# Shaping a minibinder around a phenylalanine on a VOC family protein

A phenylalanine sits at the end of a strand in the target, a VOC family protein from Alphaproteobacteria, and offers a binder a broad, nonpolar ring to gather around. Our starting point is a 63-residue minibinder with three helices, modelled over this site. All structures and binding outcomes here are computed, and none has been checked by experiment.

Target sequence: MTGAASRLGAFKITVADANASQRFYEAAFGMVAGEPIVADGFREHILKTPGQEFALVLYQKDGLEVVRGNSYGPICFYVSDIDAALSRAEAAGGKSTGPVQSFGPVKYVFLETPDGHVVELIERPD

Starting binder: MSEAERRELREVNAALEQIGRRILRRNGLSVDDPDNWMELAASLPSPEQARQIGLRYIAEQAR

Here is the predicted structure of the unmutated complex.
């Protein structure tokens, strides 16, 4: 056995309102949340795609301003129907930054979440 | 979106496909494997940088 078996388990992003952000990811992408961790001055909502262990953690801390910065890339979702996924994301409060585009046989589009994070949707070809 | 913007979009998309084919071949990866293209798309840093990558390729081909 080697030590090469580390698993990327979670990624945490800061949000202004974890309840509202949870509703966005649930409505837009079908993510599901477990019980939140709530303590003095902060809360964490742990979201997963059904059937996957990787967690997106929504972190809210009282008084903390959400600043995206330039050190992370877009949050990437692989989708089966990019037009439908974009429509759901926009109905949930997301905002596309342009039309669906192509990169060879795959389609992609970027959108901004209500919290100002950038999401990329990518549709695998048939 | 204006007609000029739609034309640019089509040209950028065509350029990105050629760039993607070159990258995959240079790295010994199949251009027929959709997973390789998914990874290329996921590597795009932003919509504006993707646009600039395509425009630079177009300018180079016009020389």
């Amino acid at each position: 056995m080697t030590g090469a078996a580390s698993r990327l388990g979670a990624f945490k992003i800061t949000v202004a309102d974890a309840n509202a952000s949870q509703r966005f990811y649930e409505a837009a992408f079908g993510m599901v949340a477990g019980e939140p961790i709530v303590a003095d001055g902060f809360r964490e909502h742990i979201l997963k795609t059904p059937g996957q262990e990787f967690a997106l953690v929504l972190y809210q801390k009282d008084g903390l301003e959400v600043v995206r910065g330039n050190s992370y890339g877009p949050i990437c979702f692989y989708v089966s129907d990019i037009d439908a996924a974009l429509s759901r994301a926009e109905a949930a409060g997301g905002k596309s930054t342009g039309p669906v585009q192509s990169f060879g046989p795959v389609k992609y589009v970027f959108l901004e979440t209500p919290d100002g994070h950038v999401v990329e949707l990518i549709e695998r070809p048939d | 979106m204006s007609e000029a913007e739609r034309r640019e979009l089509r040209e950028v998309n065509a350029a990105l496909e050629q760039i993607g084919r070159r990258i995959l071949r240079r790295n010994g990866l199949s251009v027929d494997d959709p997973d390789n293209w998914m990874e290329l798309a996921a590597s795009l840093p932003s919509p504006e940088q993707a646009r600039q990558i395509g425009l630079r390729y177009i300018a180079e081909q016009a020389r």

In the starting model, the binder's Leu16, Trp37, Leu40, Ala41 and Leu44 surround that phenylalanine, Phe103. Binder helix 1 runs along the target from Gln101 to Gly104. Helix 2 sets Met38 against target Tyr78, Val106 and Ile122, and its Asp35 forms a salt bridge with target Arg124. Helix 3 meets target Phe110 through Pro47.

Each design is made from the best one so far, called the reference, and compared with it.

## 1. Met38Glu and Leu40Arg

Following Met38Glu and Leu40Arg, the target is predicted to be bound far worse than by the reference. Both positions lie in binder helix 2. Met38 lies against target Tyr78, Val106, Ile122, Glu123 and Arg124, while Leu40 rests on Phe103.

The variant cannot be placed reliably on the target, so its new contacts are unknown. Burying charges on a largely nonpolar surface probably costs too much, because charged groups must shed their water, but the effects of the two changes cannot be separated. Neither is kept.

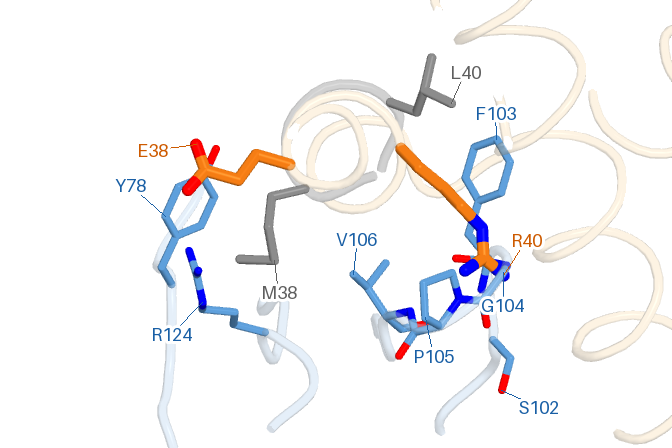
Met38Glu and Leu40Arg laid onto the earlier design's pose, with old side chains in gray, new ones in orange, and target residues including Tyr78, Phe103, Val106 and Arg124 in blue. In every panel, a dashed line is a polar contact in that particular model; a bond that most other predictions lack is treated as absent in the text.

## 2. Glu17Pro

Introduced into the binder, Glu17Pro gives a predicted affinity that is severely compromised. Glu17, in helix 1, lies against target Gly104. The proline meets Phe103 instead, and binder Leu44 loses its own contact with that residue.

Proline lacks the backbone amide hydrogen that a helix uses for hydrogen bonding. It likely distorts helix 1 and unsettles the cluster around the target's ring. Glu17 stays.

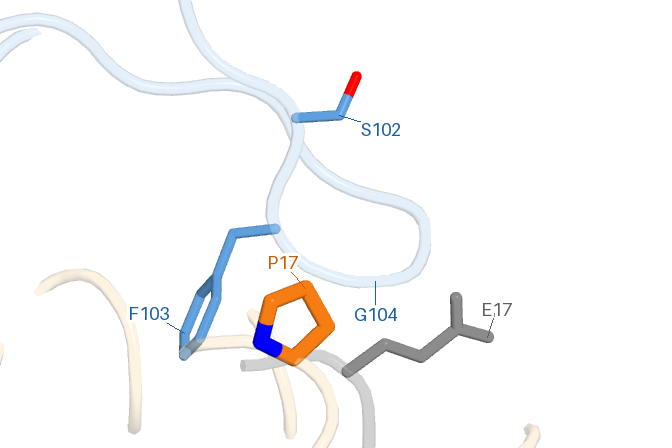
Glu17Pro beside target Ser102, Phe103 and Gly104.

## 3. Ala50Glu

The computed binding verdict on Ala50Glu is that it worsens the design. Ala50, in helix 3, only grazes target Tyr108, whereas the longer glutamate presses against it. Binder Asn13 also gains a hydrogen bond to the backbone of target Ser102, and binder Pro47 reaches target Thr97. In helix 2, however, Pro34 loses target Arg124 and Met38 loses target Glu123.

This exchange suggests that the larger side chain shifts the binder at the expense of helix 2. New contacts alone are no proof of progress, and the change is dropped.

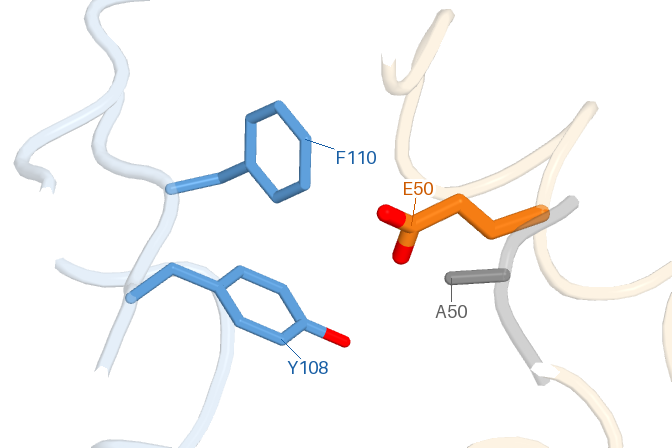
Ala50Glu with target Tyr108 and Phe110.

## 4. Pro47Ala

The Pro47Ala variant is predicted to leave this binder better able to bind the target. Pro47, early in helix 3, sits against target Phe110. Alanine makes only light contact with Thr97, Gly98 and Phe110, but binder Leu44, in the preceding loop, now settles against Phe110.

Removing the rigid proline ring may give the leucine room to reach an aromatic surface that suits it. This design becomes the reference, and Ala47 is carried forward.

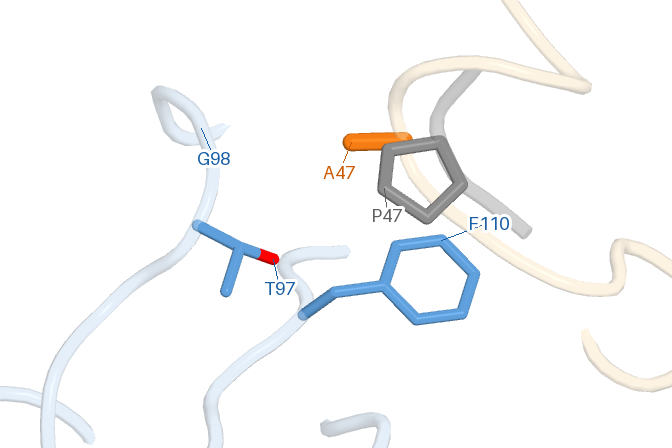
Pro47Ala near target Thr97, Gly98 and Phe110.

## 5. Pro45Gln

When Pro45Gln is applied, modelled binding to the target persists essentially unchanged. Pro45, in the loop between helices 2 and 3, brushes target Pro74 and Phe110. Glutamine keeps these glancing contacts and adds an equally faint one with Asn70.

Neither side chain engages the target firmly, which may explain the tie. The reference retains Pro45.

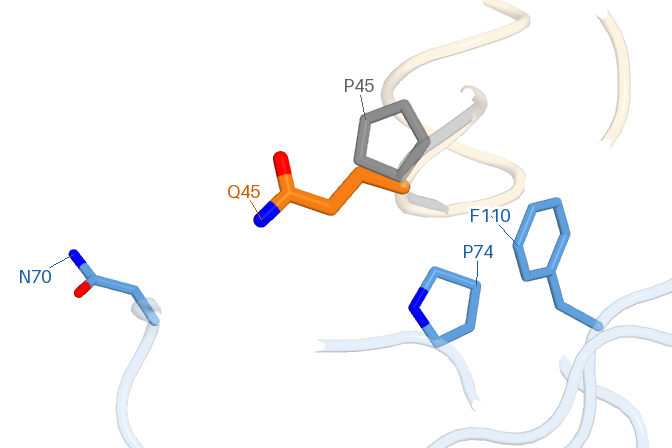
Pro45Gln with target Asn70, Pro74 and Phe110.

## 6. Asn27Arg and Pro45Gln

Following Asn27Arg and Pro45Gln, the target is expected to be bound better than by the reference. Position 27, in binder helix 1, has no lasting contact with the target as either asparagine or arginine. Gln45 skims target Tyr72 and Gly73 as well as Pro74 and Phe110, and binder Asn13 loses a hydrogen bond to target Gln101.

These contacts do not explain the gain. Since Pro45Gln alone makes little difference, the benefit seems to need Arg27, by itself or together with Gln45. Arginine generally suits a helix better than asparagine does, so an effect on the binder's own fold is plausible. Both changes join Ala47 in the new reference.

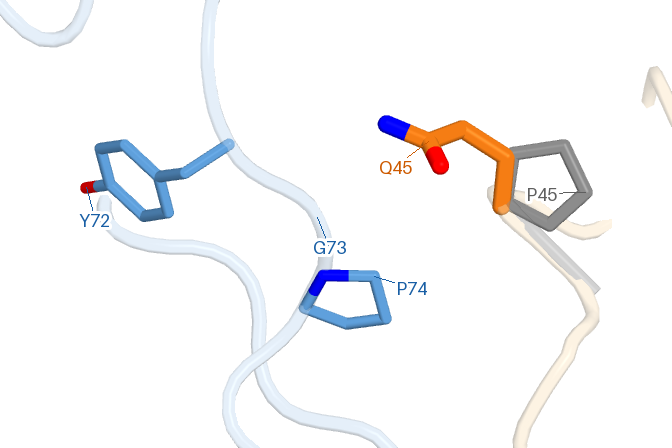
Pro45Gln alongside target Tyr72, Gly73 and Pro74.

## 7. Glu11Arg and Gln45Gly

Introduced together, Glu11Arg and Gln45Gly give a computed affinity that is greatly reduced. Position 11, in helix 1, makes no sustained contact with the target before or after. Glycine at position 45 gives up the glutamine's light touch on target Tyr72, Gly73, Pro74 and Phe110, and binder Asn13 comes away from target Ser102.

Glycine may loosen the loop that carries Leu44, or the charge reversal may disturb interactions within the binder. Either could be responsible, and both changes are discarded.

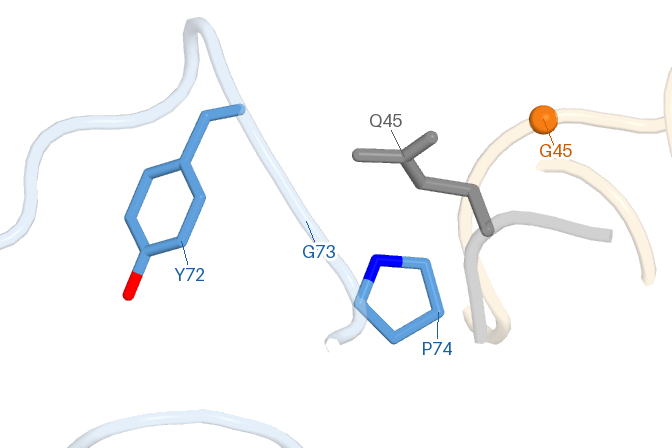
Gln45Gly next to target Tyr72, Gly73 and Pro74.

## 8. Leu40Val

For Leu40Val, the verdict is weaker predicted binding. This helix 2 position contacts target Phe103 with either side chain, but binder Asn13 no longer rests on target Ser102.

Valine is shorter than leucine and branches next to the backbone, which makes it less comfortable in a helix. It probably fits the ring less well, so being nonpolar appears not to be enough here. Leu40 is retained.

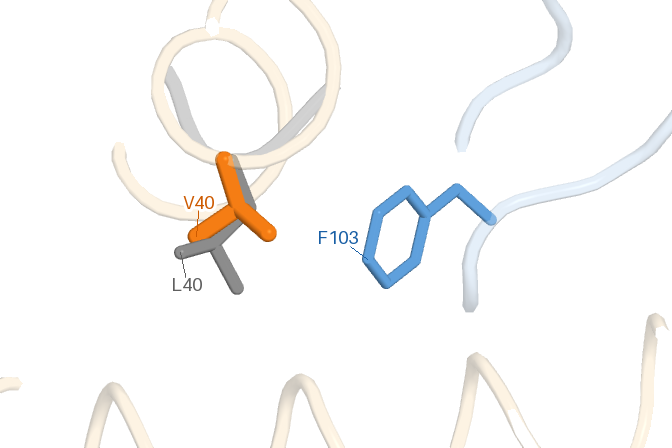
Leu40Val and target Phe103.

## 9. Met38Glu and Ala41Ser

The variant with Met38Glu and Ala41Ser is expected to be much less able to bind the target. Glu38 still touches target Tyr78 and Arg124, and even forms a salt bridge with the arginine, but it loses the methionine's contacts with Val106, Ile122 and Glu123. Ser41, one turn along helix 2, meets target Phe103 and Ile122 just as alanine does.

The salt bridge apparently cannot repay the lost nonpolar packing, the cost of putting a hydroxyl among hydrophobic groups, or both. Both designs containing Met38Glu fare very poorly, which casts suspicion on it, although neither tests it alone. The reference stands.

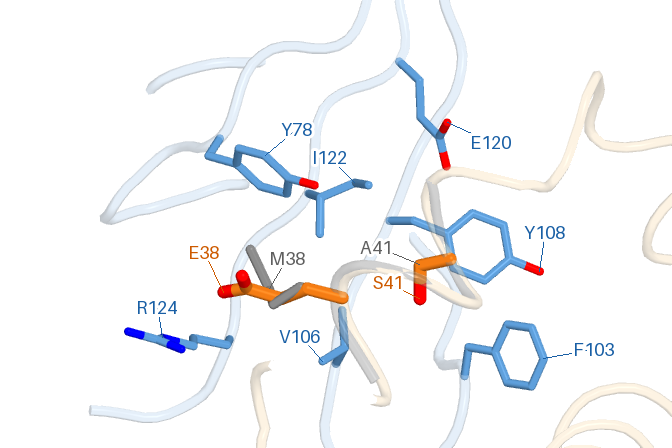
Met38Glu and Ala41Ser among target residues including Tyr78, Phe103, Val106, Ile122 and Arg124.

## 10. Leu40Val and Leu44Ile

When Leu40Val and Leu44Ile are applied, the hold on the target is predicted to weaken sharply. Val40 still meets target Phe103, and Ile44 keeps the loop leucine's partners, Phe103, Tyr108 and Phe110. Elsewhere, binder Ala41 gains target Val106, while binder Met38 loses target Glu123.

So similar a set of contacts hardly accounts for the drop. It is larger than with Leu40Val alone, suggesting that isoleucine adds a penalty in this pairing, perhaps because its branching fits the aromatic patch poorly. Both leucines stay.

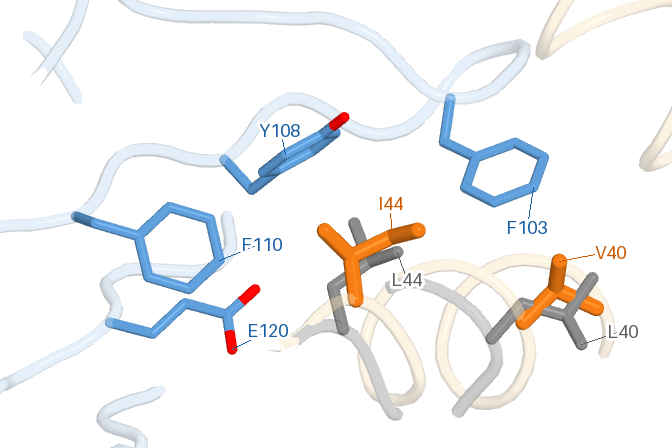
Leu44Ile and Leu40Val with target Phe103, Tyr108, Phe110 and Glu120.

## 11. Ile23Val

Following Ile23Val, the target is predicted to be bound about as well as by the reference. Neither residue at this helix 1 position engages the target consistently. The change removes a single carbon and keeps the branched, nonpolar character, which the fold seems to tolerate. With nothing gained, Ile23 remains.

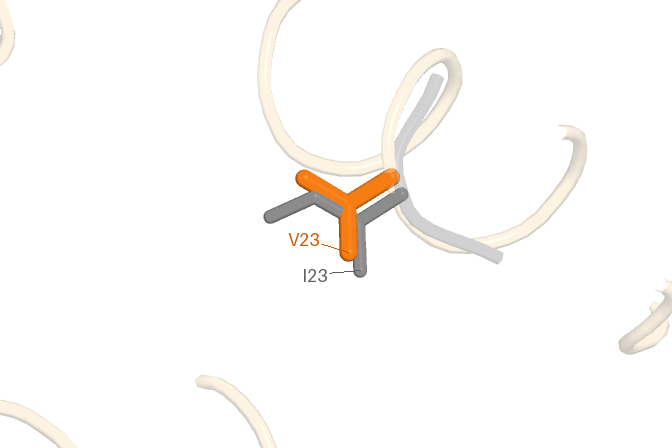
Ile23Val, with no target residue close enough to be drawn.

## 12. Ile53Leu

Introduced into the binder, Ile53Leu gives a modelled affinity that is roughly conserved. Position 53, in helix 3, stays out of the interface in both forms. Exchanging these isomers probably matters little where the side chain does not have to match the target's surface. The reference keeps Ile53.

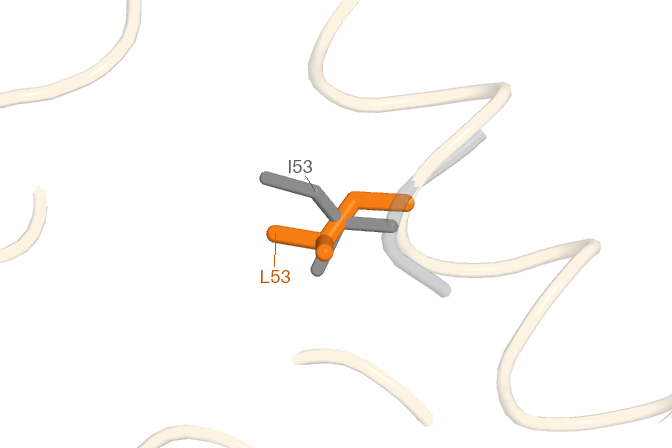
Ile53Leu, with no target residue near enough to show.

## 13. Ser2Thr

The verdict on Ser2Thr is that computed binding holds about steady. This residue lies in the loop at the binder's amino terminus, and neither version makes a persistent contact with the target. Threonine preserves the hydroxyl, and its extra methyl group apparently finds no use. The change is not adopted.

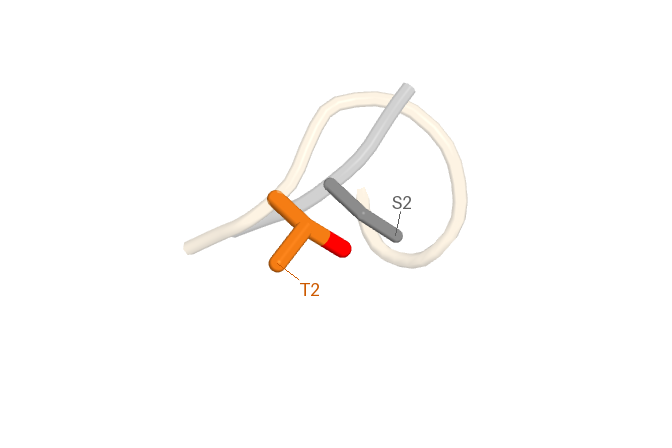
Ser2Thr, too far from the target for any of its residues to be drawn.

## 14. Gln45Ser

The Gln45Ser variant is expected to leave the binder about as able to bind the target as before. Serine gives up the faint contacts with target Tyr72 and Gly73, keeps those with Pro74 and Phe110, and brushes Val118.

Proline and serine have each now tied with glutamine at this loop position, so it seems to make few demands on its side chain. Gln45 stays in the reference.

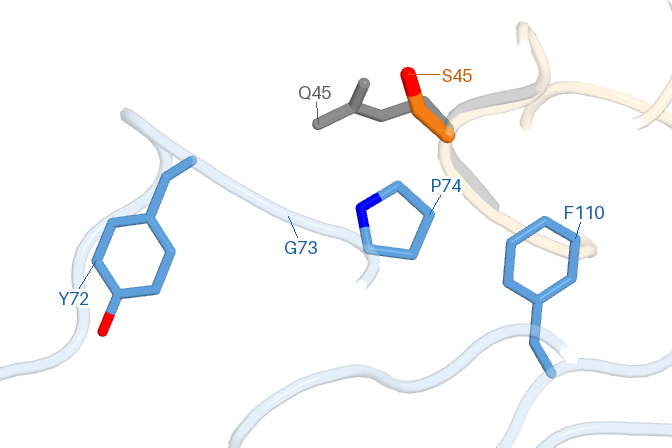
Gln45Ser beside target Tyr72, Gly73, Pro74 and Phe110.

## 15. Glu17Gln

When Glu17Gln is applied, predicted binding remains much the same. Glutamine lies against target Gly104 as glutamate does, with nearly the same shape but no charge.

Set beside Glu17Pro, this suggests that position 17 needs a residue compatible with helix 1, while the negative charge is dispensable. The reference continues with Glu17.

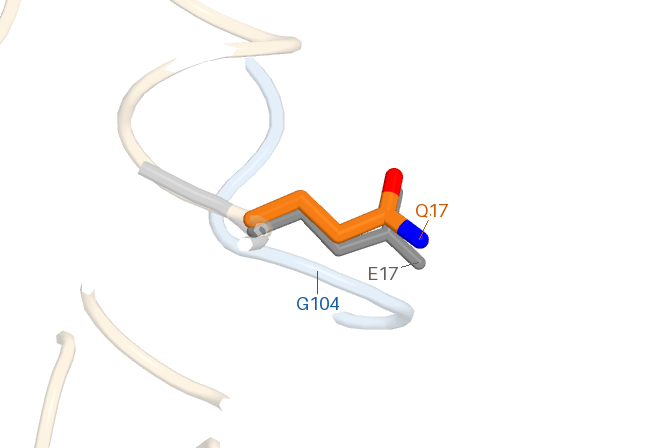
Glu17Gln next to target Gly104.

## 16. Ala50Met

Following Ala50Met, the target is expected to be bound worse than by the reference. In the current reference, Ala50 of helix 3 sits against target Tyr108, yet the larger methionine only grazes it. Binder Asn13 regains its hydrogen bond to target Gln101 but leaves Ser102, and binder Ala41 loses target Phe103.

A charged and a nonpolar replacement both do worse at position 50, and both cost helix 2 some contact. Size is therefore the likelier problem, with a long side chain nudging the binder out of place. Ala50 is kept.

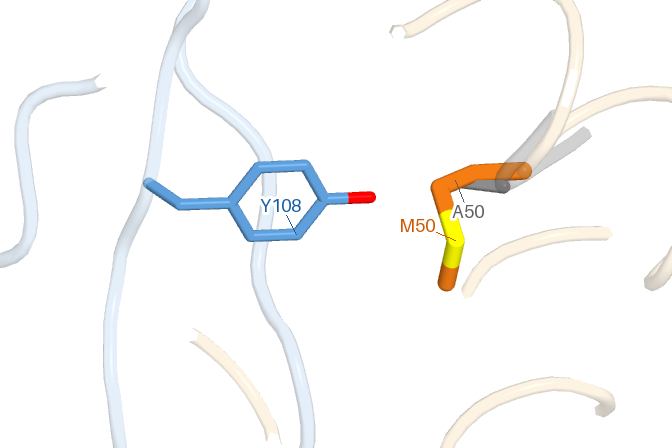
Ala50Met and target Tyr108.

## The resulting binder

The best design overall is design 6, which carries Asn27Arg, Pro45Gln and Pro47Ala. It is predicted to bind far better than the starting binder, and its interface is modelled with confidence.

Final binder: MSEAERRELREVNAALEQIGRRILRRRGLSVDDPDNWMELAASLQSAEQARQIGLRYIAEQAR

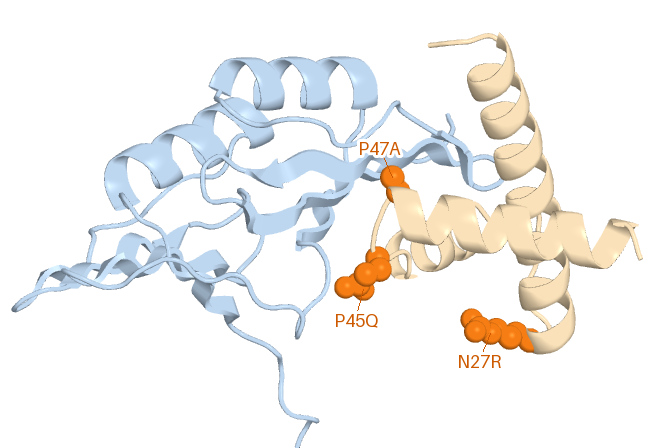
The whole final complex, with the target in pale blue, the binder in pale orange, and the side chains changed by Asn27Arg, Pro45Gln and Pro47Ala as orange spheres.

## What this target wants from a binder

The predictions favor a closely fitted nonpolar cluster around target Phe103, built from binder Leu16, Trp37, Leu40, Ala41 and Leu44. Leucine is preferred to valine at position 40, and probably to isoleucine at position 44, where it also reaches target Tyr108 and Phe110. Binder position 38 appears to want a long nonpolar side chain, such as methionine, to cover target Tyr78, Val106 and Ile122.

Around this core, binder Leu9, Asn13 and Glu17 follow the target from Pro99 to Gly104, while binder Pro34 and Asp35 meet target Arg124 through packing and a salt bridge. Of these, only position 17 is varied, and it accepts glutamine. The roles of the others, like those of Leu16 and Trp37, rest on modelled contacts alone.

Where helix 3 faces the target, the predictions favor small side chains, with alanine at positions 47 and 50. They also favor Arg27 paired with Gln45, a reminder that residues outside the interface can matter. They argue against proline at position 17 and bulk at position 50. Less certainly, because the changes come in pairs, they also discourage charged or polar residues on the nonpolar face of helix 2, and glycine at position 45 combined with arginine at position 11.